The starting design is a 120-residue nanobody set against a DUF192 domain-containing protein from unclassified Candidatus Micrarchaeota.

Target: MVQVRKKANKRVLWPYCATASTHFRKMKGIMFKKAFEPLLFDFDEEGTRRNAIHSFFCPQFDAVFLDSSKKIVDVIPQIKPWNPFIVPAKPARYLIETPAGDAKRVRVKIGMQLEWK

Starting nanobody: QVKLQQSGGGLVQPGGSLRLSCAASESILSFNFMGWYRQAPGNQRELVATISSGGITAYADSVKGRFTISRDNAKNTVYLQMNNLEPGDTAVYYCNLVRLDLKGTPYNYWGQGTQVTVSS

Predicted structure:
């Protein structure tokens, strides 16, 4: 679990964010869950199509993609289940999956610099 | 290189039935998700029906009770039975097969599309 903050002013966006640190957690993500804590993925390498995700068996969610410097490069809100191919608009290294509406609630924007520990 | 060949489709009157087929060039047992999506002019591609490798199905609300997804593993073919067709079902229908790698990254394979037209 990590706390995710806006770097510029230390505003806490998510005080409690799970991390996908194992192979099985990266494969499963939020599949088959009705409710979940925000989930942070590290793709290990920056990319677009190579870091695509899907929403089979997922609850509706928001996807926040970040580059290697932890800057938000894409925000895809309200992703419906059963989408076979969801690609970040710009190369991304990290992804935060949140309950639908959460990205708006915490006011994330493209270009915002985040940090977590 | 996975190739998908679709067949079926065409023009039908409201209330009619059609069966779409999607034959894969390799075993469909290697795929995690199989499905049908449709796109009407001016709209985004939307889910119609999907089936997981374990046999769990999901349907768009607009087609529940009228459409049935199925598969024949021996023939490497995915089917969509469409009953009680309505003018709102008019679209190009695409079959889709999805394989996940070890990291959970989806690799998508799409059929060429088949037109379904429902008109009186």
């Amino acid at each position: 679990m990590v706390q995710v903050r806006k770097k510029a002013n230390k505003r806490v966006l998510w005080p409690y964010c799970a991390t996908a640190s194992t192979h099985f957690r990266k494969m499963k993500g939020i599949m088959f869950k009705k409710a979940f804590e925000p989930l942070l993925f590290d793709f290990d390498e920056e990319g677009t199509r190579r870091n695509a995700i899907h929403s089979f068996f997922c609850p509706q969610f928001d996807a926040v993609f970040l580059d290697s410097s932890k800057k938000i490069v894409d925000v895809i809100p309200q992703i419906k289940p059963w989408n076979p191919f969801i690609v970040p608009a710009k190369p991304a290294r990290y992804l935060i999956e949140t309950p639908a509406g959460d990205a708006k609630r915490v006011r994330v924007k493209i270009g915002m610099q985040l940090e977590w520990k | 290189q996975v190739k998908l060949q679709q067949s079926g489709g065409g023009l039908v009157q409201p209330g009619g039935s059609l069966r779409l087929s999607c034959a894969a060039s390799e075993s469909i047992l290697s795929f995690n998700f199989m499905g049908w999506y449709r796109q009407a002019p001016g709209n985004q591609r939307e889910l119609v029906a999907t089936i997981s490798s374990g046999g769990i199905t999901a349907y768009a609300d607009s087609v529940k009770g009228r459409f049935t997804i199925s598969r024949d593993n021996a023939k490497n073919t995915v089917y969509l039975q469409m009953n009680n067709l309505e003018p709102g079902d008019t679209a190009v229908y695409y079959c889709n097969l999805v394989r996940l790698d070890l990291k959970g990254t989806p690799y998508n394979y799409w059929g060429q599309g088949t037109q379904v037209t429902v008109s009186s």

The binder's CDR1 and CDR2 cover an aromatic patch made of target H54, F56, F57 and W82. CDR3 reaches from target H23 across A52, I53 and H54 to P84 and F85. The framework helps too: binder Y37 hydrogen-bonds to the backbone of target W82, L47 rests against that tryptophan, and W110 meets target P84.

All structures and binding effects here come from computer prediction, not laboratory measurement. Residues are numbered sequentially along each chain, without an antibody numbering scheme. Each variant is compared with the parent, the best design so far, and changes are always to the binder.

## Variant 1

Binder A58 lies against target W82, L102 touches target H23 and bonds to it through the backbone, and N108 contacts target P84 and F85, hydrogen-bonding to the P84 backbone. What do A58M, L102H and N108R do together?

Result: They are predicted to weaken binding greatly, and no reliable pose emerges. Longer side chains at 58 and 108 may crowd the target, but the causes cannot be separated. The starting design remains the parent.

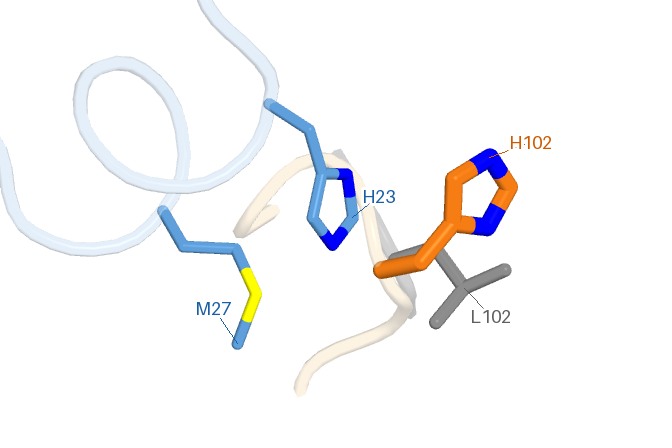
L102H by target H23 and M27, overlaid on the parent's pose, with the old side chain gray, the new one orange and target residues blue. Each close-up shows one of several predicted models, with close polar atoms joined by dashes; only those that persist from model to model count as bonds in the text.

## Variant 2

Binder F33 sits against target H54, F56 and F57, while T105 only grazes target R49, R50 and A52. How does F33V with T105D fare?

Result: The pair is predicted to destabilize the complex severely, leaving its arrangement uncertain. Valine probably cannot cover the patch as a phenyl ring does, though aspartate may contribute. Neither is kept.

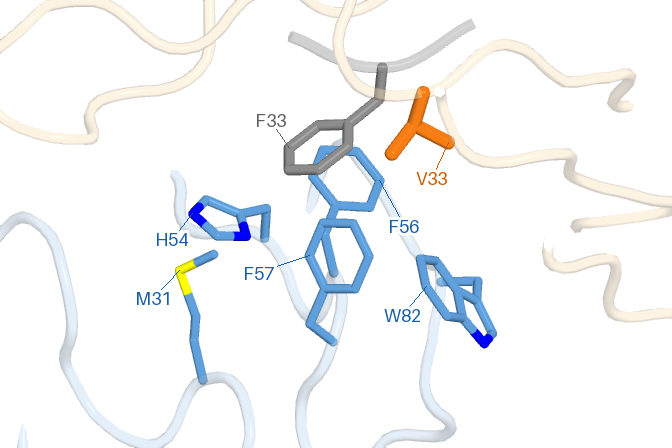
F33V with target M31, H54, F56, F57 and W82.

## Variant 3

Binder P106 rests on target A52, I53 and H54. What if P106V accompanies F33Y at the aromatic patch and T105R at the lightly touching position next door?

Result: Predicted binding is much weaker, with no dependable pose, and the parent stands. Tyrosine's hydroxyl may suit the patch poorly, or arginine may be repelled by target R49 and R50.

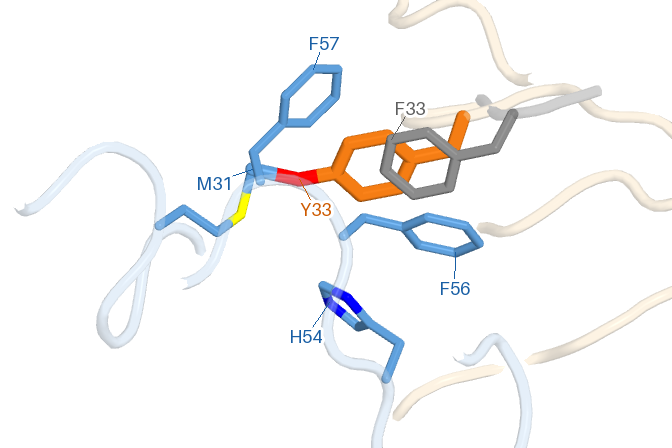
F33Y with target M31, H54, F56 and F57.

## Variant 4

What happens with just F33M and P106V, replacing the two binder rings that contact target H54?

Result: A large destabilization is predicted, and the binder finds no convincing placement. Methionine is hydrophobic but lacks a flat, rigid face, which position 33 may need. The valine's share is unknown, and both are discarded.

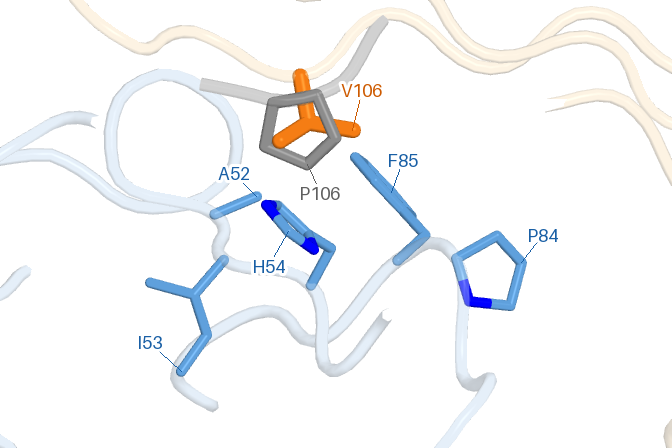
P106V overlaid on the parent's pose, with target A52, I53, H54, P84 and F85.

## Variant 5

In CDR3, L102 meets target H23, T105 skims target R49, R50 and A52, and P106 covers target A52 to H54. How do L102Q, T105V and P106T affect the complex?

Result: They are predicted to destabilize it heavily, and the pose is unresolved. Polar groups at 102 and 106 may be poor substitutes for nonpolar contact. The parent is retained.

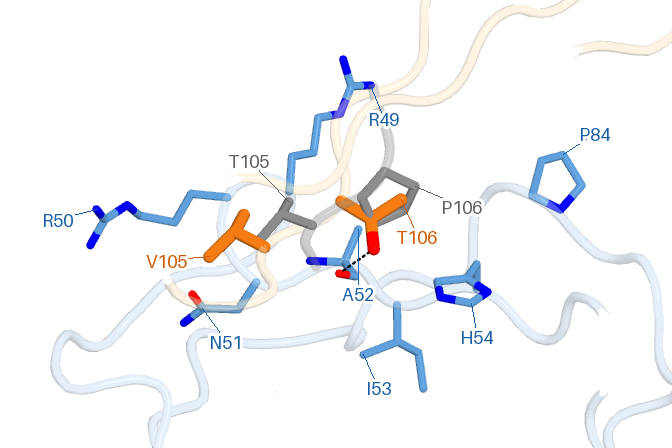
P106T and T105V with target R49, R50, N51, A52, I53, H54 and P84.

## Variant 6

Binder K103 only brushes target H23, K26, M27, F43 and D44. What comes of K103Y, combined with A58M beside target W82 and P106Q over target A52 to H54?

Result: The set is predicted to weaken binding sharply and is dropped. Without a trustworthy pose the reason is open, but glutamine may be too long and polar for position 106.

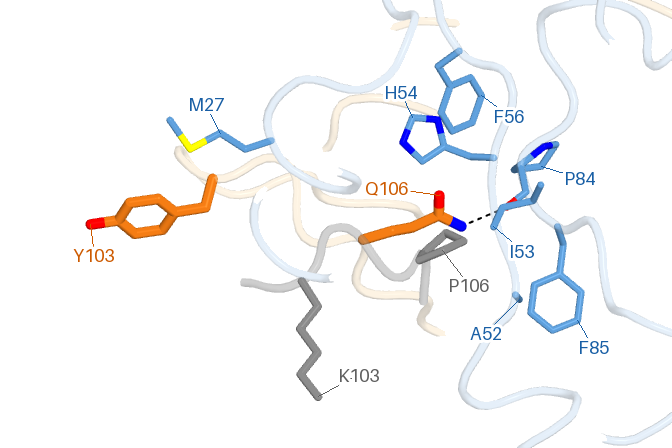
P106Q and K103Y with target M27, A52, I53, H54, F56, P84 and F85.

## Variant 7

Binder N96 contacts target P84, L100 contacts target H54, and D101 hardly reaches target M27. What is the effect of the bulkier N96F, L100Y and D101M?

Result: The modelled complex is far less stable, with no settled pose. The new rings may not fit where smaller side chains already touch the target. The parent is unchanged.

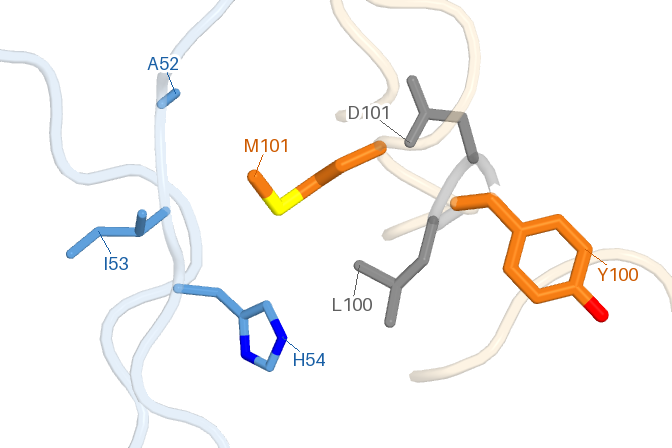
D101M and L100Y overlaid on the parent's pose, with target A52, I53 and H54.

## Variant 8

D101N removes a charge near target M27. N108G removes the side chain of a residue that touches target P84 and F85 and hydrogen-bonds to the P84 backbone. How does this pair compare?

Result: It is predicted to strengthen binding, and this variant becomes the parent. N101 still scarcely touches M27. G108 loses the hydrogen bond and only grazes F85, but binder P106 and W110 now lean on F85, while binder T50 leaves target F56. Glycine may let its neighbours settle closer, although the lost charge could also matter.

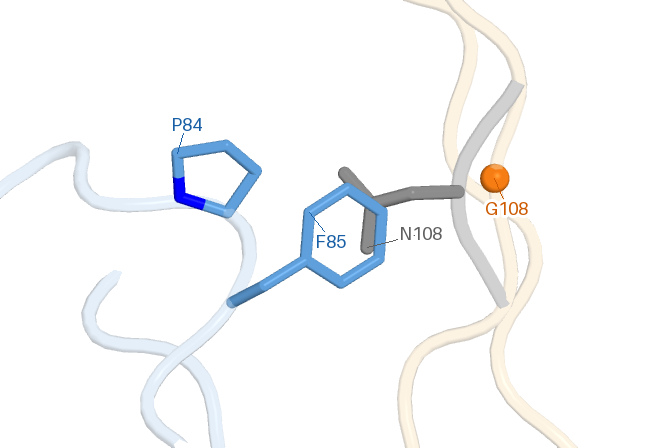
N108G with target P84 and F85.

## Variant 9

Binder A58 still touches target W82, and P106 now contacts target A52, I53, H54 and F85. What follows from A58Y and P106V?

Result: Binding is predicted to weaken greatly, so the parent stays. Y58 keeps the W82 contact, and V106 keeps proline's partners while adding a hydrogen bond between its backbone and that of A52. Binder F33 gains target M31, T105 gains target F43 and a bond to the R50 backbone, and W110 loses F85. These mostly added contacts do not explain the decline.

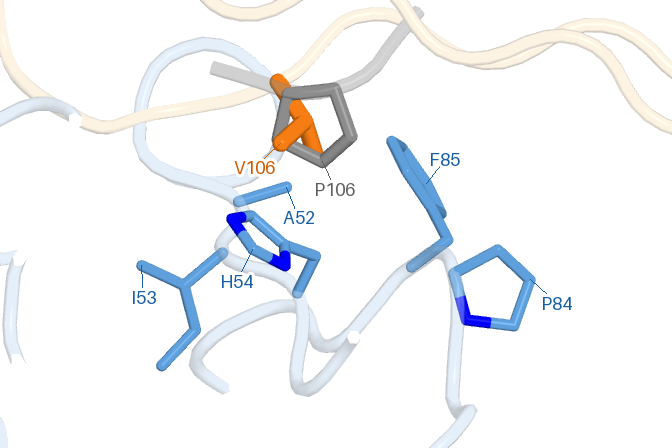
P106V with target A52, I53, H54, P84 and F85.

## Variant 10

What about T105E, on the fringe of target R49, R50 and A52, with P106W against target A52 to H54 and F85?

Result: The changes are predicted to destabilize the complex strongly, and no credible pose is found. Glutamate could in principle pair with the arginines, but tryptophan is probably too large for proline's space. Both are set aside.

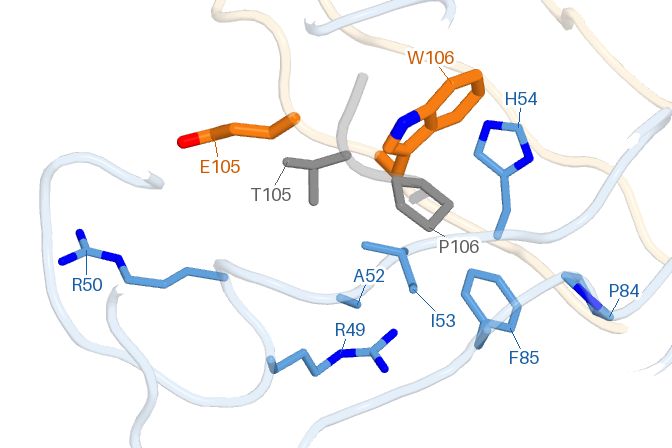
P106W and T105E overlaid on the parent's pose, with target R49, R50, A52, I53, H54, P84 and F85.

## Variant 11

In CDR2, S52 touches target F57 and A58 touches target W82. How does the binder respond to S52L and A58Y?

Result: These changes are predicted to stabilize the complex, and both pass into the new parent. L52 lies against F57, and Y58 spans F57 and W82, while binder I56 loses its F57 contact. Larger hydrophobic surfaces plausibly cover these rings better. Since A58Y was also in variant 9, its value seems to depend on what accompanies it.

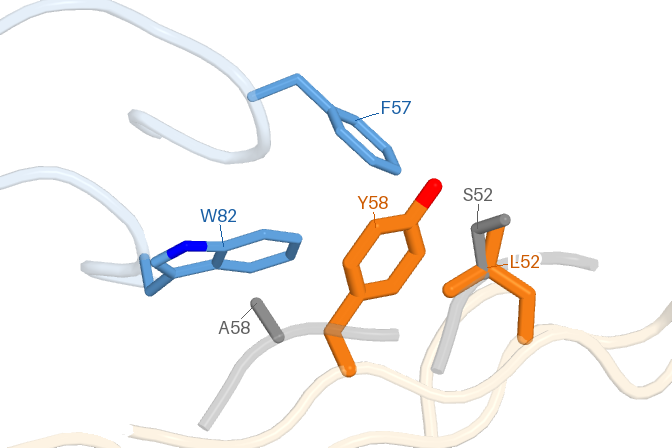
A58Y and S52L with target F57 and W82.

## Variant 12

Binder R99 has no consistent target contact, L102 bonds to target H23 through its backbone, and P106 rests on target A52 to H54 and F85. What do R99I, L102P and P106V bring?

Result: They are predicted to strengthen binding greatly, giving a new parent with a shifted pose. I99 still has no steady partner, and P102 rests on H23 without the hydrogen bond. V106 keeps proline's contacts and bonds backbone to backbone with A52, which valine's amide hydrogen could allow. Binder F33 gains target M31 and H54, and T50 regains target F56, while V98 and W110 lose F85.

The A52 bond also appeared in variant 9, so it cannot by itself account for the gain. The changes at 99 and 102 may shape the loop so that valine pays off.

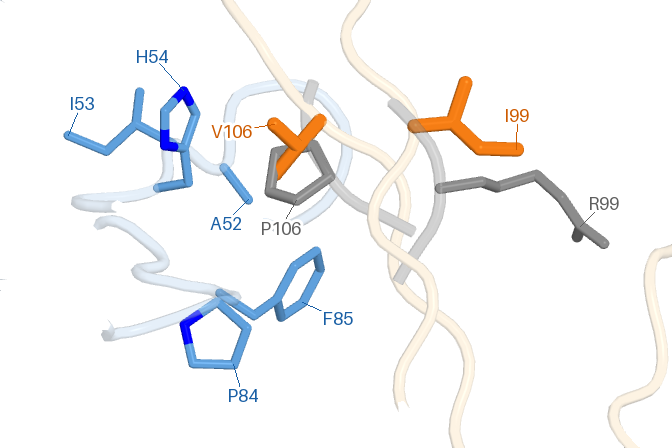
P106V and R99I with target A52, I53, H54, P84 and F85.

## Variant 13

Binder Y58 spans target F57 and W82, V98 touches target F56 and P84, and V106 bonds to target A52 while contacting I53, H54 and F85. Where do Y58H, V98G and V106E lead?

Result: Predicted binding falls steeply and the pose becomes uncertain. Glycine probably leaves a gap, histidine offers less hydrophobic surface, and glutamate brings charge to a largely nonpolar site. None is adopted.

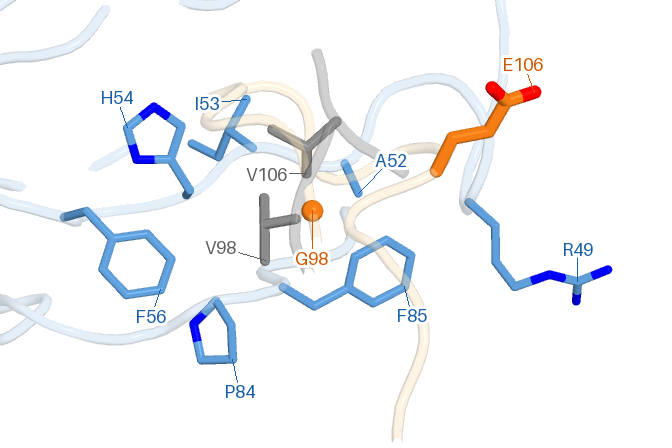
V106E and V98G overlaid on the parent's pose, with target R49, A52, I53, H54, F56, P84 and F85.

## Variant 14

Binder F33 now covers target M31, H54, F56 and F57, T50 meets target F56, F57 and W82, and N101 grazes target M27. How do F33M, T50L and N101W perform?

Result: A major destabilization is predicted, with no clear pose, and the parent holds. This again fits a preference for phenylalanine at 33, though leucine or tryptophan could also cause crowding.

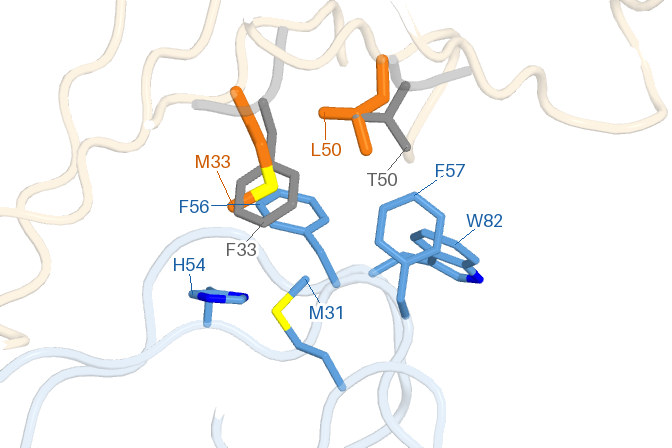
F33M and T50L with target M31, H54, F56, F57 and W82.

## Variant 15

Binder I56 now touches target F32 and F57, and V106 lies on target A52 to H54 and F85. What do the similarly sized replacements I56L and V106N do?

Result: They are predicted to weaken binding markedly, without a reliable pose, and are not kept. Asparagine could still make the backbone bond, so its polarity may be the problem, or else leucine's different branching.

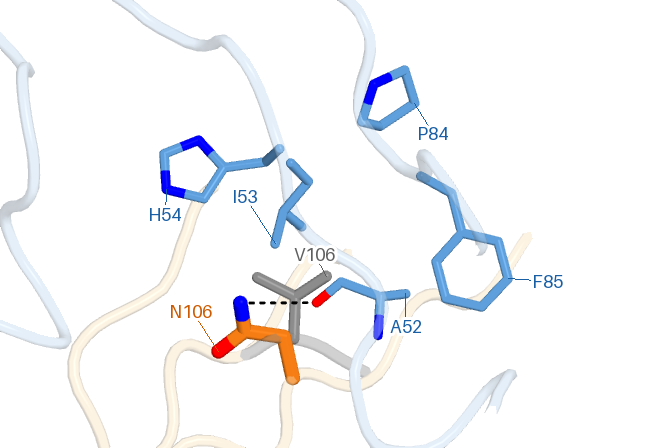
V106N with target A52, I53, H54, P84 and F85.

## Variant 16

N101D and V106P restore two starting residues, where asparagine grazes target M27 and valine bonds to target A52 and touches I53, H54 and F85. What does going back do?

Result: It is predicted to destabilize the complex greatly, so the parent remains. D101 still hardly touches M27, while P106 loses the A52 bond and the F85 contact. Binder Y37 leaves target P84, and K103 and T105 leave target F43. Binder L100 gains target H54, and hydrogen bonds link P102 to target H23 and T105 to the target R50 backbone. Valine probably helps seat this version of the loop, though the restored charge may share responsibility.

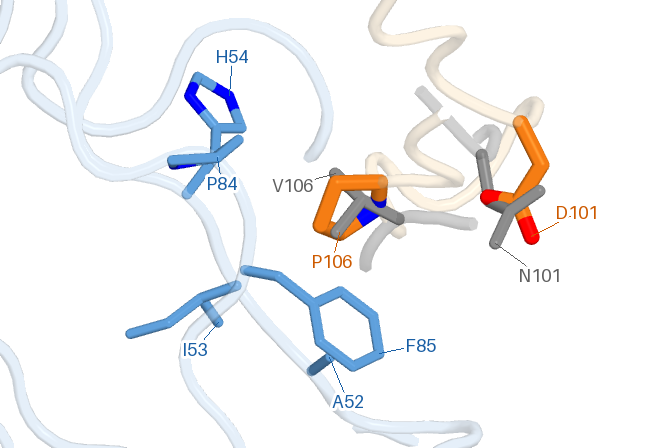
V106P and N101D with target A52, I53, H54, P84 and F85.

## The resulting design

The best design is variant 12, carrying S52L, A58Y, R99I, D101N, L102P, P106V and N108G. It is predicted to bind far more strongly than the start, with a confidently modelled interface.

Final nanobody: QVKLQQSGGGLVQPGGSLRLSCAASESILSFNFMGWYRQAPGNQRELVATILSGGITYYADSVKGRFTISRDNAKNTVYLQMNNLEPGDTAVYYCNLVILNPKGTVYGYWGQGTQVTVSS

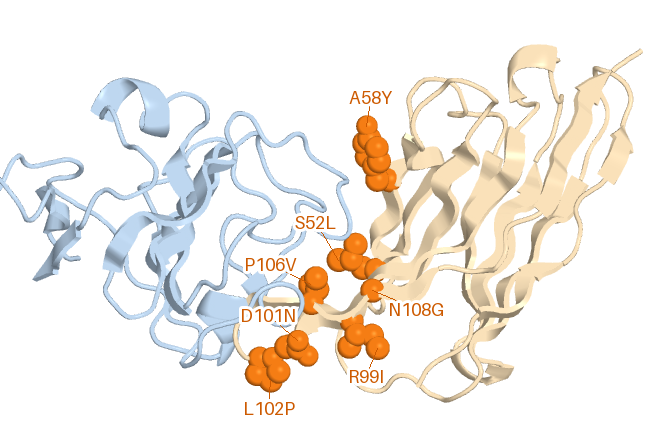
The whole final complex, with the target pale blue, the binder pale orange and side chains that differ from the start as orange spheres.

## What the target wants

The predictions favor hydrophobic cover over target M31, H54, F56, F57 and W82. Binder F33 is central, supported by compact T50, aliphatic L52 and I56, and aromatic Y58. Framework Y37, L47 and W110 hold target W82 and P84, while binder V98 bridges target F56 and P84.

In CDR3, they favor a small nonpolar residue at 106, with valine bonding to the target A52 backbone when I99 and P102 accompany it. Binder P102 meets target H23, L100 meets target M27, and K103 and T105 contact target F43 and N51, the lysine hydrogen-bonding to N51. Glycine at 108 is favored together with neutral N101.

The predictions argue against replacing F33 or putting polar, charged or bulky side chains at 106. Every change came with others, however, so these preferences are inferences about combinations, and extra contacts alone do not guarantee stronger predicted binding.